# Fitting an antibody to a bacterial cold-shock domain

The target is a bacterial protein containing a cold-shock domain (CSD), a small fold known for binding single-stranded nucleic acids. The site spans several beta strands and their neighbouring loops, mixing aromatic, aliphatic and charged side chains.

Target sequence: MSVNGKVKWFNGTKGYGFIAREDKEKDVFVHISAVKAAGLNALKQGEDVIFDVDIAAKGPCAVNLQKTDILPHESK

The binder is an antibody Fv with this starting sequence: VH: EVQLVQSGAEVKKPGESLKISCKGSGYTFTHYIIGWVRQMPGKGLEWMGYIIPGYSSIRYSEKFKVQVTISADKSISTAYLQWSSLKASDTAMYYCARNVELEPGVSTYGVWGQGTLVTVSS VL: DIVMTQTPLSLSVTPGQPASISCRSSQSLENEIWPNSLHWYLQKPGQSPQLLIYEASNRFSGVPDRFSGSGSGTDFTLKISRVEAEDVGVYYCMQNLELPVTFGQGTKVEIK

Computed backbone of the complex, before any changes:
């Protein structure tokens, strides 16, 4: 479910971008609403992220986004 | 260039099984949605469900969820729609369609197969 | 499920005259993430459906400029400024804001 990726690009004015998956599958759309839900205002090219993929009417998009260097993993 | 080619017309009897195919070419098969659309004779279009082959993700319309199985074989770039036991009410034209990505976050069905006519009668 | 209602269901048009088709959805086809997720398709006699208009108002590649779409929220319109013989067929609106994807009932356009 959770996927590691690296931000390919993000356009803060248009409010969306794409994340390149570490497993080399198709790039995943990310909307600024998911970025803001993560406590961020924008993403920058090259940032490492972890996220879930929601499979919706238009295809896959990123949800539950986190930057991997900010949110240390805790036990459940 | 981008094409979806469906298997040929079928004439079947009630209770028989059937698996029809939709072969994609000219694109990376695993990267796009393949949806299935039913059109009963003289009727409109009904979305049945879709598969994203690269994610092995399948979604069904509730109406069709127990009636059909959607699948794909990535090695031959082919999506499938199948019935375990056909009914006369399954007589229809069945289309497969691939999404086109028109703008970031904008996607809809833009490449359509030619359709497969399935006739189920005793 | 989002219900899509088209009017009229049938339309007979003199060549060269305009045509207008309405599509109404049971709930808004836009939200904070996705803009108007309403699309128009044409199915010519004996053919597969083809995309005409995406996101309510944008013409798909190769679609003549006599086709235009408008509307937002729950009310949408497809217009053909001058109907030609090749425009005959059934027109469908479709939403993909939410699963299941749903189509309108279709509007059959004929030349009289």
């Amino acid at each position: 479910m959770s996927v590691n990726g690296k931000v390919k690009w993000f356009n803060g004015t248009k409010g969306y971008g794409f994340i390149a998956r570490e497993d080399k599958e198709k790039d995943v759309f990310v909307h600024i609403s998911a970025v803001k839900a993560a406590g961020l205002n924008a993403l920058k090219q090259g940032e490492d992220v972890i996220f879930d993929v929601d499979i919706a009417a238009k295809g896959p998009c990123a949800v539950n986004l986190q930057k991997t260097d900010i949110l240390p993993h805790e036990s459940k | 260039e981008v094409q979806l080619v469906q298997s040929g017309a079928e004439v079947k009897k009630p209770g028989e099984s059937l698996k029809i195919s939709c072969k994609g070419s000219g694109y990376t098969f695993t990267h796009y949605i393949i949806g299935w659309v039913r059109q009963m004779p003289g009727k409109g279009l009904e979305w049945m469900g879709y598969i994203i082959p690269g994610y092995s993700s399948i979604r069904y319309s509730e109406k069709f969820k127990v009636q059909v199985t959607i699948s794909a074989d990535k090695s031959i770039s082919t999506a499938y729609l199948q019935w375990s036991s056909l009914k006369a009410s399954d007589t229809a034209m069945y289309y497969c369609a691939r999404n086109v990505e028109l703008e970031p976050g904008v996607s809809t069905y833009g490449v359509w197969g030619q359709g497969t006519l399935v006739t189920v009668s005793s | 499920d989002i219900v899509m209602t088209q009017t009229p269901l049938s339309l007979s048009v003199t060549p060269g005259q305009p045509a207008s088709i309405s599509c109404r959805s049971s709930q808004s086809l836009e939200n904070e993430i996705w803009p108007n997720s309403l699309h128009w398709y044409l199915q010519k006699p004996g053919q597969s459906p083809q995309l005409l208009i995406y996101e309510a108002s944008n013409r798909f590649s190769g679609v003549p400029d006599r086709f235009s779409g408008s509307g937002s929220g729950t009310d949408f319109t497809l217009k053909i400024s001058r109907v030609e013989a090749e425009d005959v067929g059934v027109y469908y609106c479709m939403q993909n804001l939410e699963l299941p994807v749903t189509f309108g009932q279709g509007t059959k356009v004929e030349i009289k």

Residues are numbered sequentially along each chain, not by an antibody convention. Nothing here is measured: both the structures and the outcomes are computed. Each mutant is compared with the parent sequence, the best design up to that point.

## The first loop of each chain and the aromatic patch

What happens with light-chain I33Q/S37A?

Prediction: The mutant ranks far lower. In the parent sequence, light-chain Ile33 rests against target His31, and light-chain Ser37 hydrogen-bonds to target Lys58. Glutamine is more polar than isoleucine, and alanine has no hydroxyl. Either could matter, but the mutant has no reliable docking position to inspect.

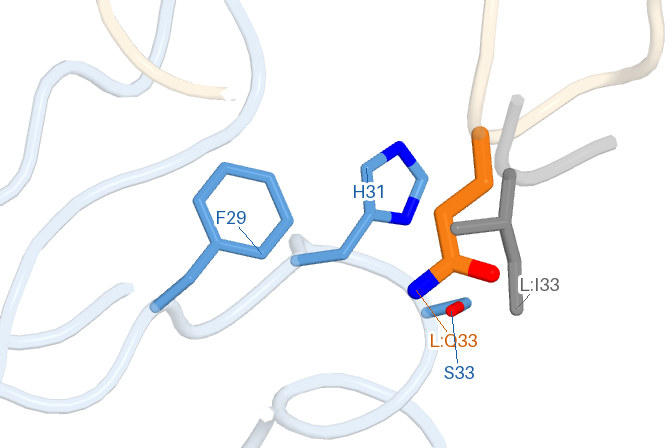
Light-chain I33Q beside target Phe29, His31 and Ser33, with the old side chain gray, the new one orange and target residues blue. Each close-up shows one of several predicted models, with close polar atoms joined by dashes; a bond that most other predictions lack is treated as absent in the text.

How does heavy-chain H31E fare with light-chain S37Q?

Prediction: It comes out far behind, and its placement is uncertain. Heavy-chain His31 originally lies against target Lys26 and hydrogen-bonds to it through the backbone. Glutamate might seem a natural partner for lysine, but no benefit shows in this pair. Glutamine may also be too long to reproduce serine's bond to target Lys58.

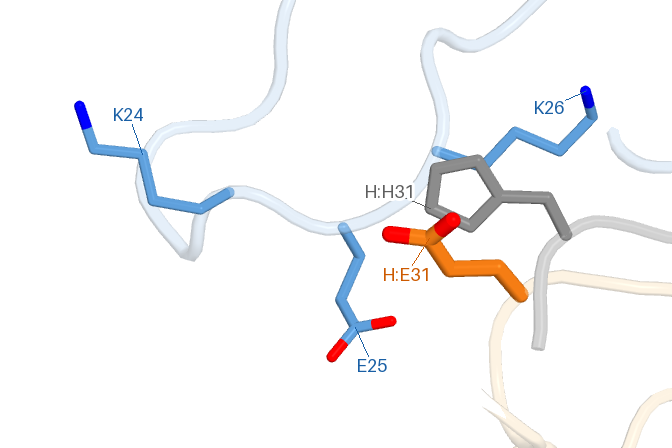
Heavy-chain H31E with target Lys24, Glu25 and Lys26.

What about heavy-chain P104L with light-chain N96Y?

Prediction: This mutant ranks worse. Heavy-chain Pro104 sits on target Tyr16 and Phe18, while light-chain Asn96 touches target Lys58 and makes a backbone hydrogen bond to it. Proline rings suit aromatic faces, and either larger replacement could disturb the fit, though the new contacts cannot be assigned.

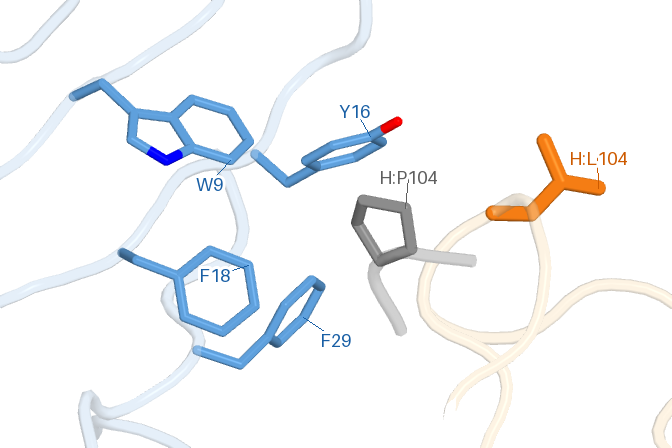
Heavy-chain P104L, overlaid on the parent pose, with target Trp9, Tyr16, Phe18 and Phe29.

Where does heavy-chain H31E land alongside light-chain L97W?

Prediction: It underperforms badly in silico, without a dependable pose. Light-chain Leu97 only grazes target Ala57 and Lys58, and tryptophan adds considerable bulk. Two poor results with H31E cast suspicion on the glutamate, but neither isolates it.

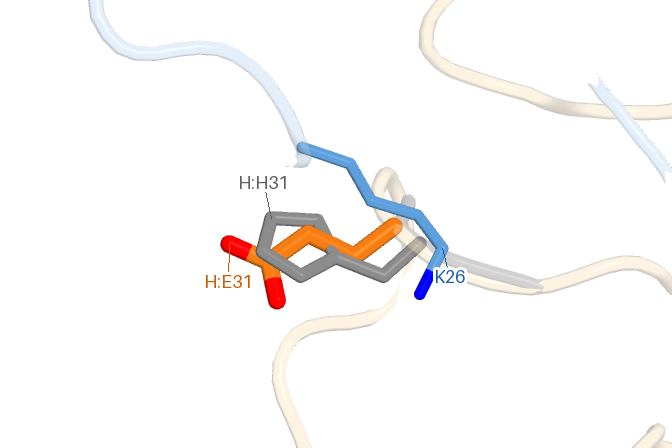
Heavy-chain H31E next to target Lys26.

## The second heavy-chain loop and target Ile55

What do heavy-chain S57D/S107A do?

Prediction: The pair ranks far worse. In the parent sequence, heavy-chain Ser57 contacts target Ile55, and heavy-chain Ser107 brushes target Lys58. A charge beside isoleucine or a missing hydroxyl could be costly, but the modelled complex is too uncertain to say.

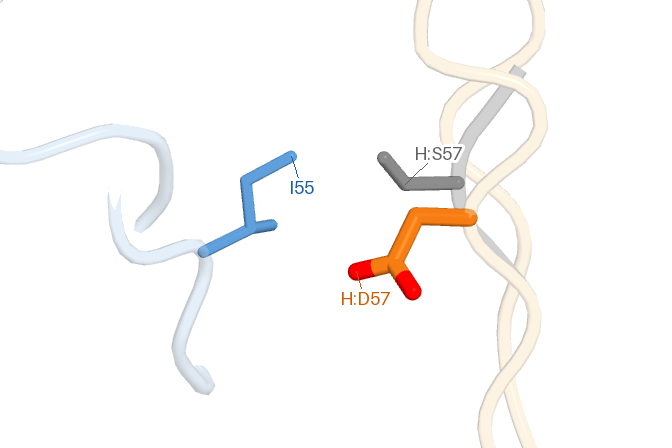
Heavy-chain S57D beside target Ile55.

And heavy-chain I52D with light-chain L99P?

Prediction: This mutant comes out far ahead and becomes the parent sequence. Heavy-chain Asp52 lies against target Ile55, as isoleucine did. Light-chain Pro99 makes no consistent contact, whereas leucine touched target Ala56 and Ala57.

Nearby, heavy-chain Tyr50 trades packing against target Ile55 and Ala56 for a hydrogen bond to the target Ala57 backbone. Heavy-chain Gly54 gains a backbone bond to target Lys24, and heavy-chain Tyr55 shifts some packing from target Arg21 to Lys24. Aspartate is an unlikely partner for isoleucine, so the gain may come from this resettling. Neither mutation can be credited alone.

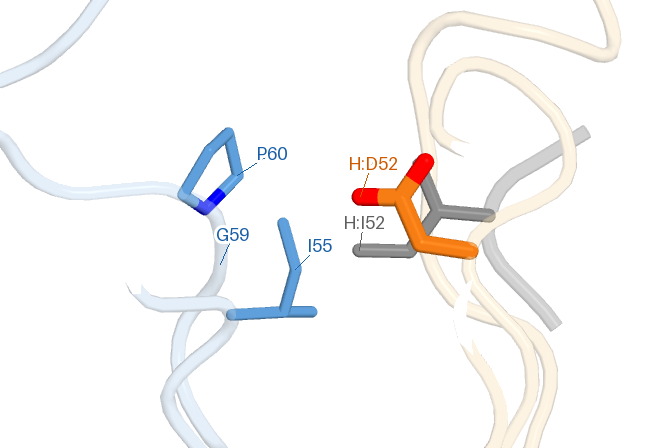
Heavy-chain I52D with target Ile55, Gly59 and Pro60.

How do heavy-chain Y50V/Y55W compare?

Prediction: They are predicted to make binding much weaker. Heavy-chain Tyr50 hydrogen-bonds to the backbone of target Ile55, Ala56 and Ala57; valine, lacking a hydroxyl, simply rests on Ile55. Heavy-chain Trp55 touches target Val3, Arg21 and Val53, but gives up tyrosine's bond to Arg21 and its packing on Lys24, Ile55 and Pro60. Heavy-chain Pro104 also leaves the aromatic patch, suggesting a wider shift.

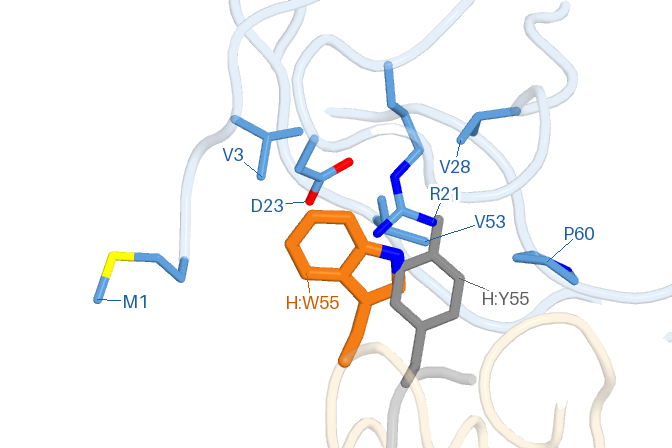
Heavy-chain Y55W among target Val3, Arg21, Val53 and Pro60.

What follows from heavy-chain R59E/P104V?

Prediction: The mutant ranks far lower and cannot be placed reliably. In the current parent sequence, heavy-chain Arg59 forms a salt bridge with target Asp54 and bonds to the target Ile55 backbone. Glutamate could repel Asp54, while valine removes the proline ring from target Tyr16 and Phe18.

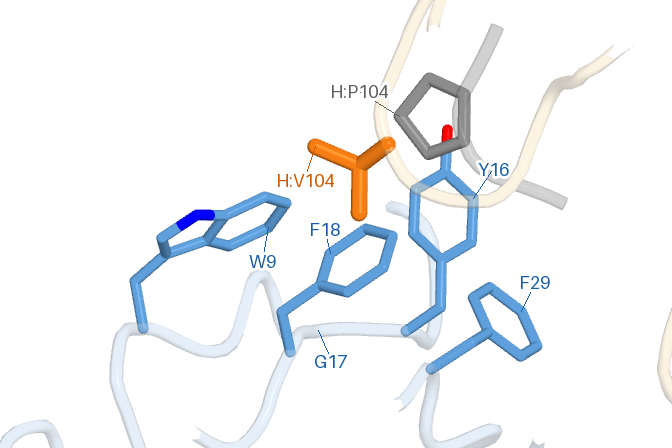
Heavy-chain P104V with target Trp9, Tyr16, Phe18 and Phe29.

## Around target Lys58 and His31

What is the effect of heavy-chain N99L with light-chain I33K?

Prediction: It outperforms the parent sequence in silico, and both mutations carry forward. Heavy-chain Asn99 hardly reaches target Lys58, whereas leucine packs against it, plausibly along the lysine's hydrocarbon stem. Light-chain Lys33 keeps the contact with target His31. Heavy-chain Ile33 now meets target Ile55, and heavy-chain Tyr55 regains packing on target Arg21 as the target Lys24 contacts disappear. Each mutation's share is unknown.

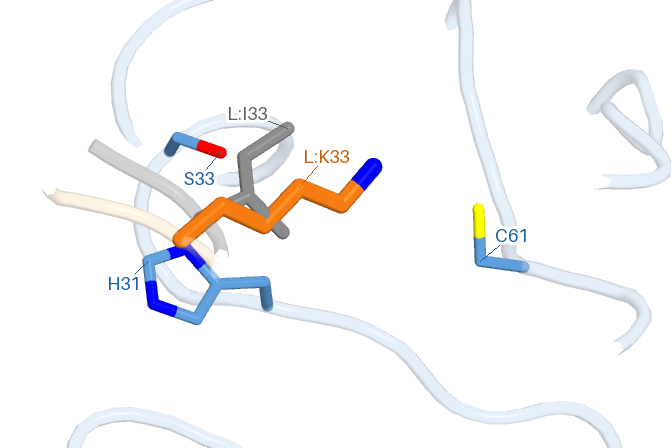
Light-chain I33K with target His31, Ser33 and Cys61.

How does heavy-chain Y32N do with light-chain N96Q?

Prediction: It falls far behind. Heavy-chain residue 32 only skims target Lys26 either way. Light-chain Asn96 hydrogen-bonds to target Lys58 through both backbone and side chain; glutamine still touches Lys58 but bonds to the target Ala57 backbone instead. Heavy-chain Ser107 and Tyr50 also lose bonds to this target loop, so one extra methylene may upset a closely spaced network.

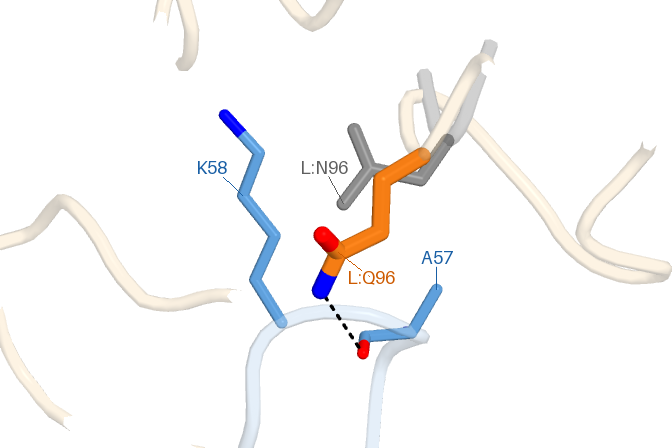
Light-chain N96Q beside target Ala57 and Lys58.

## Target Ile55 to Lys58 and the surrounding rim

What comes of heavy-chain Y50E/Y55L?

Prediction: Much weaker binding is predicted, with no trustworthy pose. The parent's tyrosines combine packing with hydrogen bonds, one to the target backbone and the other to target Arg21. Glutamate lacks the ring and the donor hydroxyl, and leucine's side chain cannot hydrogen-bond, which may explain the drop.

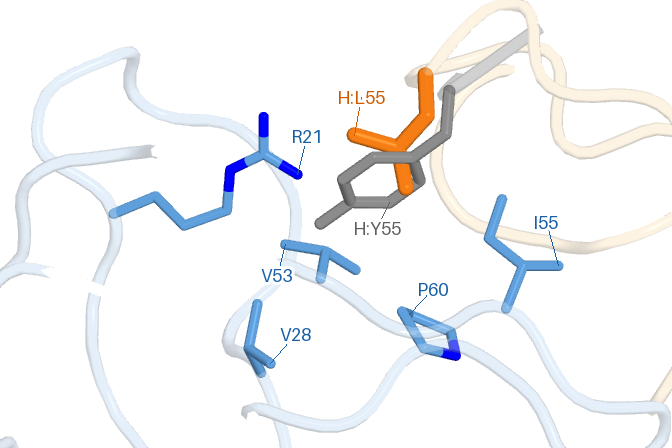
Heavy-chain Y55L with target Arg21, Val53, Ile55 and Pro60.

What about heavy-chain H31N with light-chain K33S?

Prediction: The pair ranks far worse. Heavy-chain Asn31 retains histidine's contacts with target Lys26, and light-chain Ser33 still touches target His31. Light-chain Asn96 loses its backbone bond to target Lys58, while heavy-chain Arg59 gains a salt bridge to target Asp54. These contacts do not readily explain so large a fall.

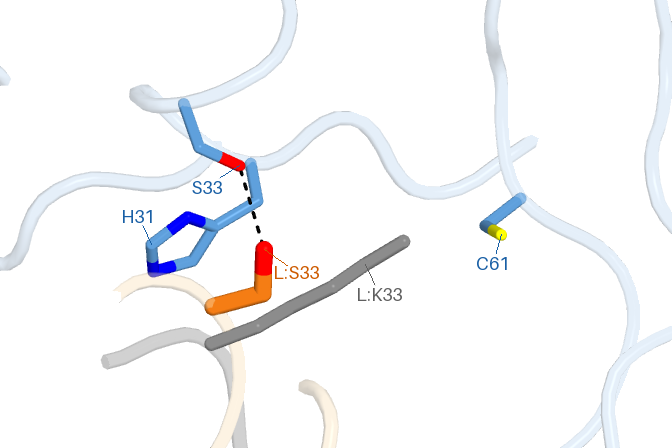
Light-chain K33S with target His31, Ser33 and Cys61.

Where do heavy-chain Y50V/R59K place?

Prediction: They rank far lower. Heavy-chain Arg59 is only marginally in contact in this parent sequence, as is the lysine replacing it. Valine loses tyrosine's bonds to the target backbone, and heavy-chain Tyr55 and Leu99 lose packing too. The missing tyrosine is the likelier cause, although it is never changed alone.

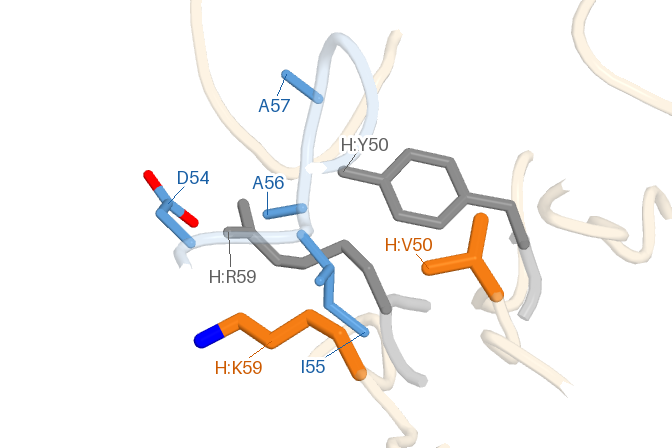
Heavy-chain Y50V/R59K with target Asp54, Ile55, Ala56 and Ala57.

How does heavy-chain I33F fare with light-chain N96Y?

Prediction: It underperforms by a wide margin in silico. Heavy-chain Ile33 fits against target Ile55, and light-chain Asn96 holds target Lys58. Aromatic rings may crowd these spots, but the mutant's position is unresolved.

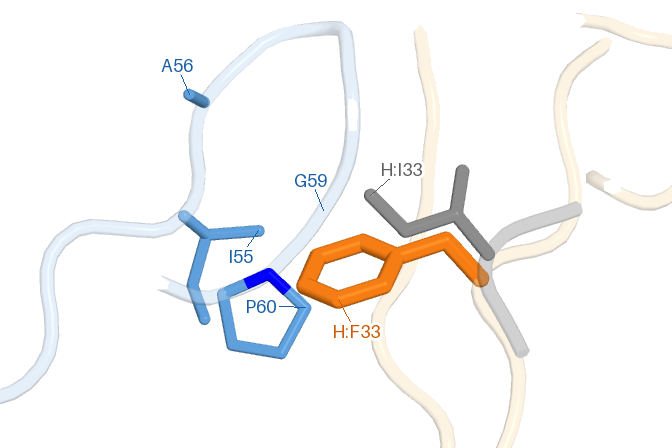
Heavy-chain I33F, overlaid on the parent pose, with target Ile55, Ala56, Gly59 and Pro60.

What happens with heavy-chain L99I/G105P?

Prediction: The mutant comes out far behind. Heavy-chain Pro105 packs against target Tyr16 and Phe29, where glycine made little contact, and heavy-chain Pro104 and Arg59 gain polar bonds. Heavy-chain Ile99, however, only grazes target Ala57 and Lys58. Losing leucine's packing on Lys58, or glycine's flexibility, may outweigh the additions.

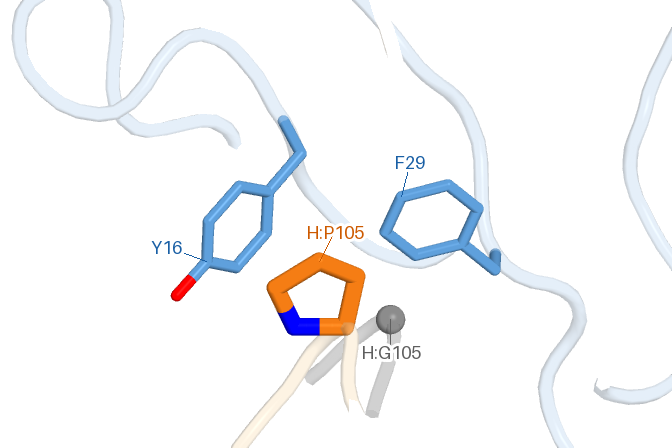
Heavy-chain G105P with target Tyr16 and Phe29.

## The whole interface

The best design carries heavy-chain I52D/N99L and light-chain I33K/L99P. It ranks far better than the start, with a confidently predicted interface in which light-chain Pro99 now touches target Ala57.

Final sequence: VH: EVQLVQSGAEVKKPGESLKISCKGSGYTFTHYIIGWVRQMPGKGLEWMGYIDPGYSSIRYSEKFKVQVTISADKSISTAYLQWSSLKASDTAMYYCARLVELEPGVSTYGVWGQGTLVTVSS VL: DIVMTQTPLSLSVTPGQPASISCRSSQSLENEKWPNSLHWYLQKPGQSPQLLIYEASNRFSGVPDRFSGSGSGTDFTLKISRVEAEDVGVYYCMQNLEPPVTFGQGTKVEIK

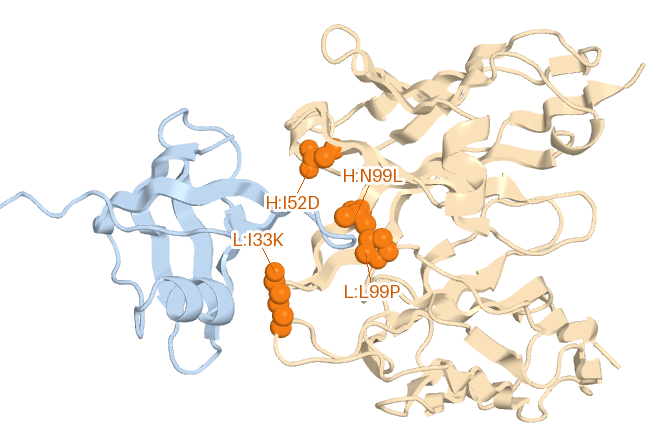
The final complex, with the target pale blue, the binder pale orange and side chains that differ from the start as orange spheres.

The predictions favor a binder that grips target Ile55 through Lys58. Tyrosine suits heavy-chain position 50, bonding to that backbone, and position 55, bonding to target Arg21 while covering target Val53, Ile55 and Pro60. Heavy-chain Ile33, Asp52 and Ser57 complete the packing around target Ile55. Target Lys58 is best served by nonpolar packing from heavy-chain Leu99 and light-chain Trp34, plus short polar partners: light-chain Ser37 and Asn96, and heavy-chain Ser107.

At the edges, the favored design keeps heavy-chain Pro104 on the aromatic patch, heavy-chain His31 and Glu101 at target Lys26, and light-chain Lys33 against target His31. Because the mutations come in pairs, single-position lessons remain inferences. With that caveat, the predictions argue against replacing the two tyrosines or heavy-chain Pro104, enlarging the polar residues around target Lys58, or assuming that a swap as mild as leucine to isoleucine is harmless.